Side-chain edits in a minibinder against an OTU domain-containing protein

The target is an OTU domain-containing protein from Apocrita, possibly a single domain of the full protein.

Target sequence: MISTARLRCAEGTFRVHNIYGDGNCMFRAISYILWRNEDEHRYLRSMVVQHVKENWHEYGPFVIAEWNISDRQTYDNYMNMVGTFASELECTVATRMYDMNLSIYREINDRHELKRVFHNHVSSQFATARLLFTGNSDSGHYDVLIPD

Starting binder sequence: MAEELIKIVFELAKKIVDNSKNSNHVLIVNLLLFKVARAIEDSDDDDDDKVEKVIKKAIEVLKLILDRQDSDIDKSKQ

Computed backbone of the complex, before any changes:
């Protein structure tokens, strides 16, 4: 679905590219940013999960906090299931693996204004993946923000 | 009560960031702070127990990270 609304923030003006609403939406959003289609979401999921497992010493603490999962095999089994909702960790790992900065935004009360609520800076030379988060922590959705 | 727990989160986060030479520790702290902030912003009056659980879990994890900074040369866990 194509949004006609323009959303404004300090970083510029953006339009929303809607992502299919299922539990894969974060990986679909990143697939769209990387390859202009949502189709590679399973591949991305598997690559991200493998990277987290290989670097468990560093990422495990967040996995414990987010999912109450304390071992890498249980994480693998959980996060590799198609439709499992991803957290900001998986999003951050995905964008870092593909040399992107990450910005996550929320809309301010339907005012066509964006608030940046998370930013991971890797390099000024990298493009920035820009995601719009809607909903609650339990029932959220990610769409892609495209420069207008 | 949640206010006191939030102060502990920020104190632990600041200590980890101030002592950190490891960018991944800083990343994980930033992700935990974001998770706490989202839980607070998304809560209704009836969700105090959920928010408190999120904050307490974040504190537990921040303490774990801080302990690892004392032994940050241990990178062999795979």
């Amino acid at each position: 679905m194509i949004s006609t609304a323009r959303l404004r923030c300090a970083e510029g003006t953006f339009r929303v590219h809607n992502i299919y609403g299922d539990g894969n939406c974060m990986f679909r959003a990143i697939s769209y940013i990387l390859w202009r289609n949502e189709d590679e979401h399973r591949y991305l999921r598997s690559m991200v999960v493998q990277h987290v497992k290989e670097n468990w010493h560093e990422y495990g603490p967040f996995v414990i906090a987010e999912w109450n999962i304390s071992d890498r095999q249980t994480y693998d089994n959980y996060m590799n299931m198609v439709g499992t909702f991803a957290s900001e960790l998986e999003c951050t790992v995905a964008t870092r693996m593909y040399d992107m900065n990450l910005s996550i935004y929320r809309e301010i009360n339907d005012r066509h204004e964006l608030k940046r609520v998370f930013h991971n800076h890797v390099s000024s030379q990298f493009a920035t993946a820009r995601l719009l988060f809607t909903g609650n922590s339990d029932s959220g959705h990610y769409d892609v923000l495209i420069p207008d | 009560m949640a206010e006191e727990l939030i102060k502990i989160v920020f104190e632990l986060a600041k200590k980890i960031v101030d002592n950190s030479k490891n960018s991944n520790h800083v990343l994980i702290v930033n992700l935990l702070l974001f998770k706490v902030a989202r839980a607070i912003e998304d809560s209704d009056d009836d969700d105090d127990d959920k928010v408190e659980k999120v904050i307490k879990k974040a504190i537990e994890v921040l303490k774990l990270i801080l302990d690892r900074q004392d032994s940050d040369i241990d990178k062999s866990k795979q």

Every structure and every statement about binding here comes from computation rather than experiment.

The first design applies V61->A and R68->N to the binder's third helix, and it outperforms the starting sequence in silico. The alanine still rests on target P61 but gives up the valine's contact with target A65, which binder K35 now touches. The asparagine, like the arginine, lies against target H57 and hydrogen-bonds to its backbone. Smaller side chains may let the helix settle more comfortably, although neither edit is tested alone. This design becomes the template, the best sequence so far and the basis for further edits.

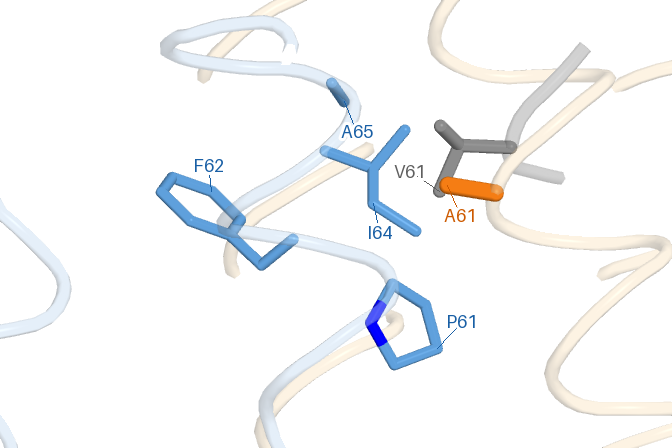
Binder edit V61->A beside target P61, F62, I64 and A65, with the old side chain in gray, the new one in orange and target residues in blue. In every panel, a dashed line is a polar contact in that particular model; only those that persist from model to model count as bonds in the text.

With E41->K and I65->N, predicted binding is essentially unchanged. Reversing the charge at binder position 41, in the second helix, removes a salt bridge to target K115, while the asparagine at 65 packs on target P61 as the isoleucine did. Unless the edits offset each other, neither the salt bridge nor a hydrophobic residue at 65 seems essential. The template stays.

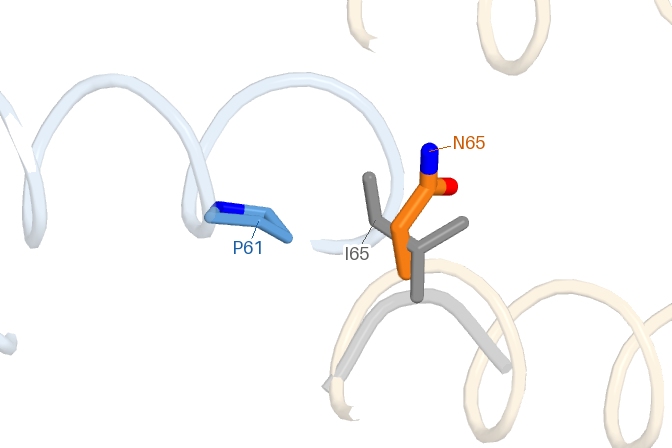
Binder edit I65->N beside target P61.

The third-helix pair K50->R and D72->Q also performs on a par with the template. Binder K50 forms a salt bridge with target D138, whereas the arginine only grazes S137 and D138. The glutamine at 72 loses the aspartate's faint contact with target H57. Both contacts appear peripheral, and neither edit is kept.

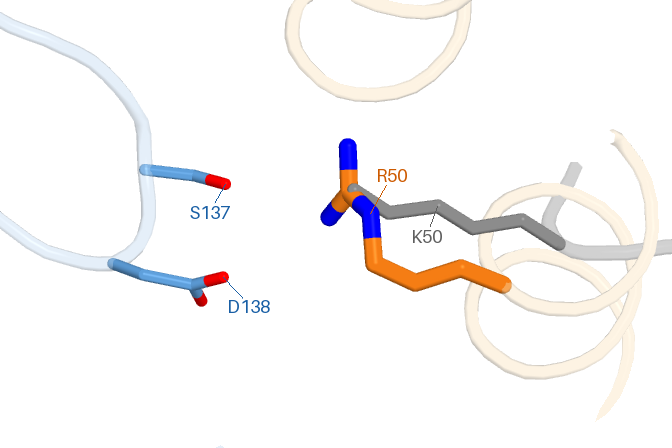
Binder edit K50->R near target S137 and D138.

The single edit H25->Y, in the second helix, gives stronger predicted binding. The histidine has no lasting contact with the target, but the tyrosine packs on target E58 and hydrogen-bonds to H57. Its longer reach, with a ring for packing and a hydroxyl for hydrogen bonding, plausibly suits this polar patch. Binder I28 also gains contact with target F62. Y25 enters the template.

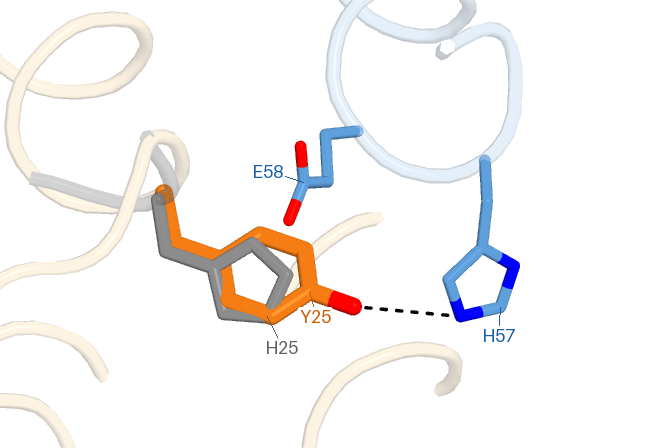
Binder edit H25->Y beside target H57 and E58.

Placing I8->E in the first helix makes no appreciable difference in silico. Neither side chain engages the target. Elsewhere, binder N24 loses its hydrogen bond to target E58 and binder R38 its packing on target F133, at no evident cost. The template retains I8.

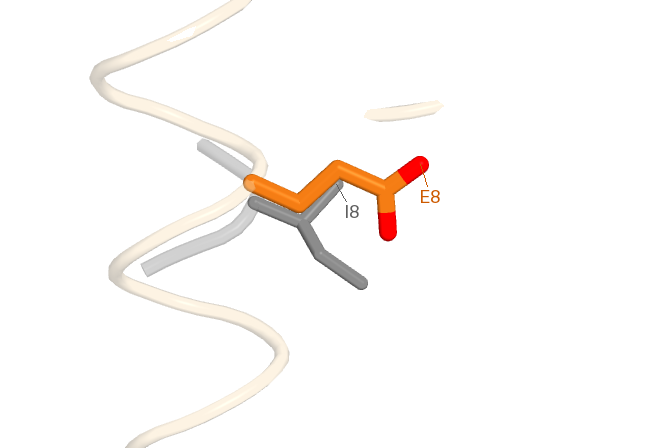
Binder edit I8->E, with no target residue close enough to be drawn.

A design carrying Y25->K and I65->W underperforms by a wide margin in silico. The lysine scarcely reaches target E58, despite their opposite charges, and loses the tyrosine's hydrogen bond to H57. The tryptophan adds contacts, packing on target F62 as well as P61 and hydrogen-bonding to the E58 backbone. Extra contacts thus do not guarantee a better prediction. The loss of the tyrosine, crowding by the large indole, or both could be responsible, and both edits are discarded.

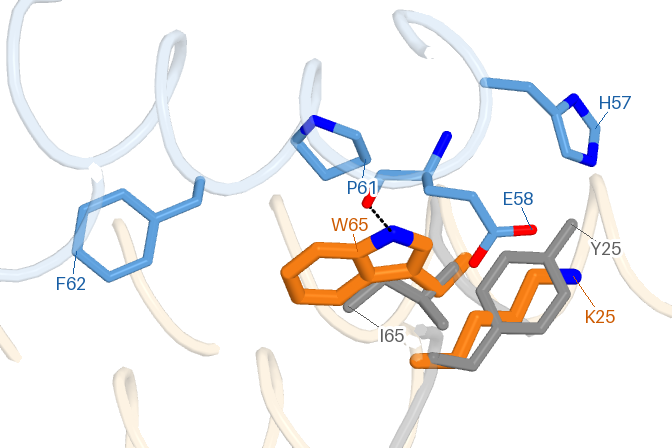
Binder edits I65->W and Y25->K with target H57, E58, P61 and F62.

Predicted binding becomes stronger with A2->V and D42->E. Binder position 2, in the first helix, is away from the target before and after. At position 42, in the second helix, the aspartate's salt bridge with target R106 gives way to packing on N136 and hydrogen bonds to the side chain and backbone of S137. Binder R38 also gains a hydrogen bond to S137. The glutamate's added reach toward this loop is the likelier explanation, though it is not isolated. Both edits are carried forward.

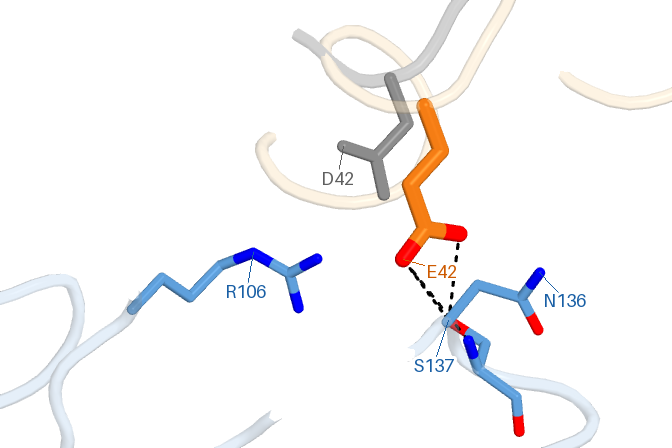
Binder edit D42->E with target R106, N136 and S137.

The loop edit D44->S leaves predicted binding where it was. Neither residue makes a sustained contact with the target, so the charge here seems to matter little. The template is unchanged.

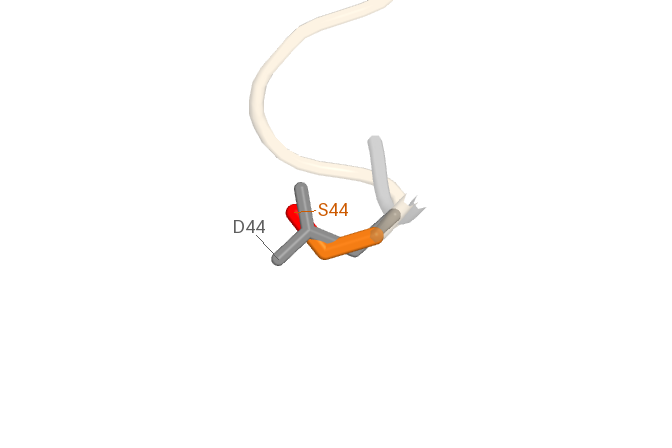
Binder edit D44->S, with no target residue near enough to appear.

Combining N30->Q with I65->V yields a design that outperforms the template in silico. In the second helix, the asparagine only brushes target F118, whereas the longer glutamine packs on that ring and hydrogen-bonds to target N120. The valine keeps the contact with target P61 with less bulk. Either change could account for the gain, which comes despite the loss of a hydrogen bond between binder N24 and target R96. Both join the template.

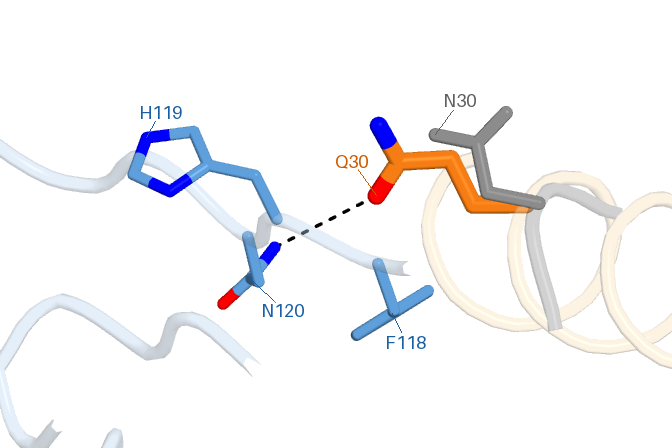
Binder edit N30->Q beside target F118, H119 and N120.

With Y25->Q and A61->L, predicted binding is far weaker. The complex can no longer be modelled with confidence, so the new side chains have no reliable contacts to describe. In the template, binder Y25 engages target H57 and E58, and binder A61 sits against target P61. The glutamine lacks the ring, and the leucine may be too large for its site, but the two effects cannot be separated. Neither edit is retained.

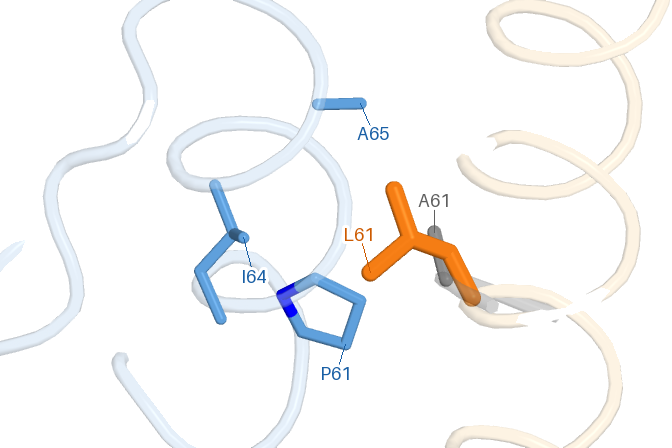
Binder edit A61->L near target P61, I64 and A65.

On its own, N68->Y underperforms in silico. Binder N68 hydrogen-bonds with target H57, including its backbone, while the tyrosine only packs on H57 and P61. The binder's S23 and N24 also lose hydrogen bonds to target R96 and Y59, respectively. Since arginine and asparagine both bond to the H57 backbone, this site appears to value that interaction over added aromatic surface. N68 stays.

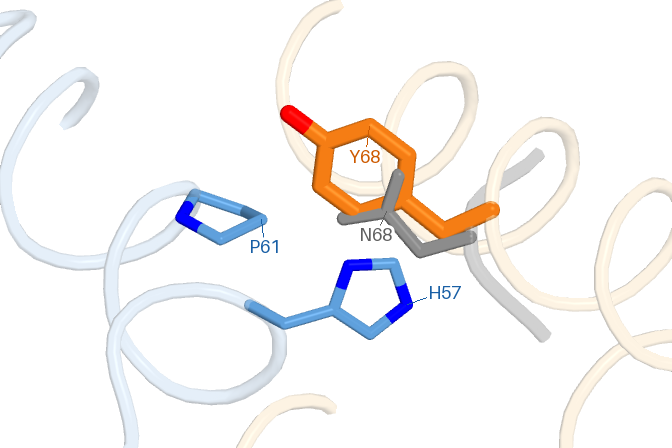
Binder edit N68->Y beside target H57 and P61.

The edits N22->H and L32->R make predicted binding much weaker, and no dependable arrangement of the complex emerges. In the template, binder N22 hydrogen-bonds to target E58 from a loop, and L32, in the second helix, packs on target F62. A charged arginine is probably a poor replacement for leucine against that ring, though the loop edit may contribute. The template stands.

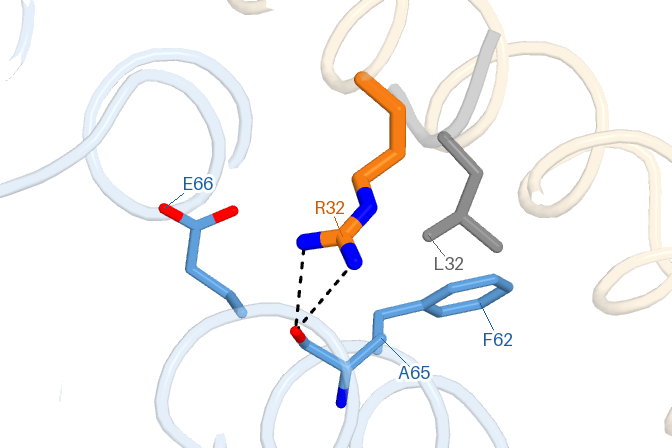
Binder edit L32->R near target F62, A65 and E66.

Introducing I28->V and A37->Y into the second helix strengthens predicted binding. The isoleucine packs on target Y59 and F62, while the valine touches only Y59, which binder L27 now also reaches. The tyrosine hydrogen-bonds to target K115, where the alanine made no contact, and binder E41 loses its salt bridge to that lysine. A closer fit around Y59 or the new hydrogen bond could explain the result. This design is the new template.

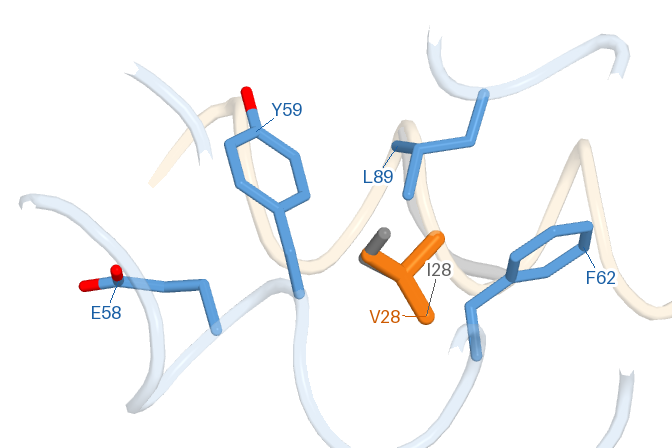
Binder edit I28->V among target E58, Y59, F62 and L89.

The design with S23->P and L32->N falls far below the template in silico, and its placement on the target is uncertain. Proline removes the hydroxyl of binder S23, a residue that hydrogen-bonds to target R96, and it constrains the backbone near the start of the second helix. Asparagine puts a polar amide where leucine covered target F62. Either could be damaging, and neither is adopted.

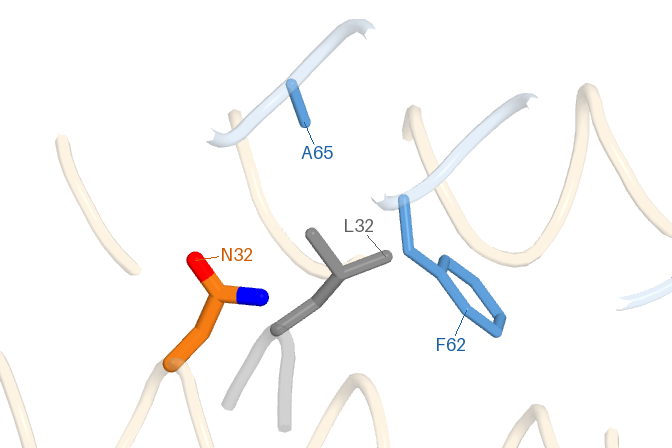
Binder edit L32->N near target F62 and A65.

Predicted binding holds steady with L12->K and N19->L. Both positions lie in the binder's first helix and lack stable target contacts before and after, consistent with that helix playing little direct part in recognition. The template remains as it was.

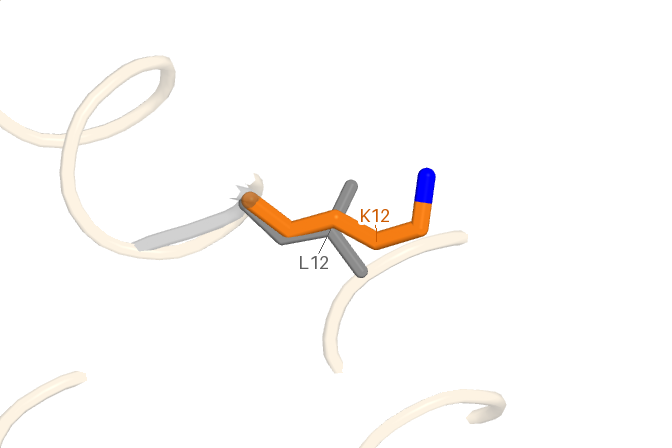
Binder edit L12->K, with no target residue within drawing distance.

The pair Y25->N and R38->N gives weaker predicted binding. At binder position 25, packing on target E58 dwindles to a glancing contact. At 38, in the second helix, the arginine's salt bridge with target E88 and hydrogen bond to S137 disappear, and the short, neutral asparagine only skims R106 and S137. Binder E42 picks up a salt bridge with target R106, apparently without compensating. Both edits shorten a side chain that reached the target, and both are dropped.

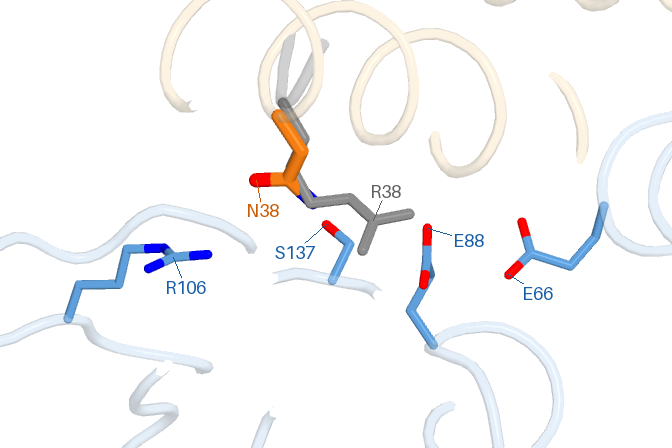
Binder edit R38->N with target E66, E88, R106 and S137.

A design with Q30->A and Y37->Q is level with the template in silico. Binder Q30 packs on target F118 and hydrogen-bonds to N120 and the H119 backbone, while the alanine keeps only a trace of the F118 contact. The glutamine at 37 loses the hydrogen bond to target K115. The contacts do not explain why these losses cost so little, and they caution against crediting Q30 for the earlier gain. The template is kept.

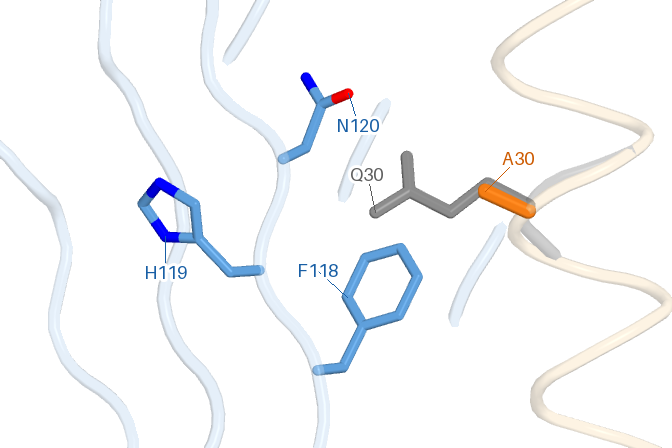
Binder edit Q30->A beside target F118, H119 and N120.

Tested alone, Y37->Q has no clear effect on predicted binding. The hydrogen bond to target K115 is lost, but binder E41 recovers its salt bridge with that residue, so one partner may substitute for the other. This hints that I28->V mattered more than A37->Y when they were introduced together. The template keeps Y37.

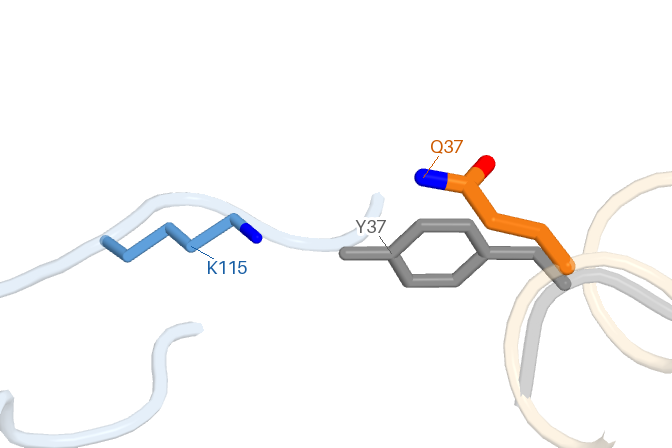
Binder edit Y37->Q near target K115.

With Q30->D and L32->S, the design underperforms severely in silico and yields no trustworthy complex. The aspartate brings a negative charge to the position beside target F118, and the small, polar serine replaces the leucine that packed on target F62. Because alanine is tolerated at 30 and every replacement of L32 accompanies a large decline, the leucine is the stronger suspect, although it is never changed alone. The edits are not kept.

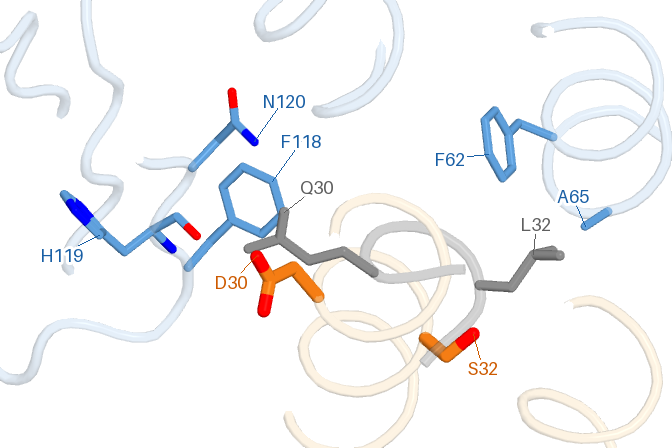
Binder edits Q30->D and L32->S with target F62, A65, F118, H119 and N120.

The best design overall is therefore the template established by I28->V and A37->Y, which also carries A2->V, H25->Y, N30->Q, D42->E, V61->A, I65->V and R68->N. Its predicted binding is far stronger than that of the starting sequence, and its interface is modelled with confidence.

Final binder sequence: MVEELIKIVFELAKKIVDNSKNSNYVLVVQLLLFKVYRAIEESDDDDDDKVEKVIKKAIEALKLVLDNQDSDIDKSKQ

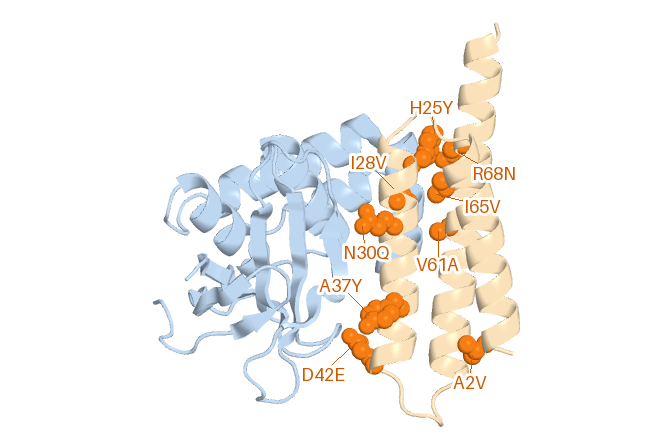
The whole final complex, with the target in pale blue, the binder in pale orange and side chains that differ from the start as orange spheres.

The predictions favor a binder whose second helix lays hydrophobic side chains across target Y59, F62, L89 and F118. Binder L27, V28, L31, L32 and F34 form this core, although the roles of L27, L31 and F34 are inferred from contacts alone. Around it, the favored residues are a tyrosine at 25 against target E58, an arginine at 38 paired with target E88, and a glutamate at 42 reaching the target's N136 and S137 loop. Binder positions 22 to 24 add hydrogen bonds to target E58, Y59 and R96. On the third helix, the predictions favor compact residues at 61 and 65 against target P61, and a side chain at 68 that can hydrogen-bond to the backbone of target H57.

The first helix and binder positions 37, 41, 44, 50 and 72 tolerate the edits tried, and position 30 accepts alanine. The predictions disfavor tyrosine at 68 and, on the evidence of paired edits only, polar or charged replacements for L32, bulky residues at 61 or 65, and the loss of Y25 or R38.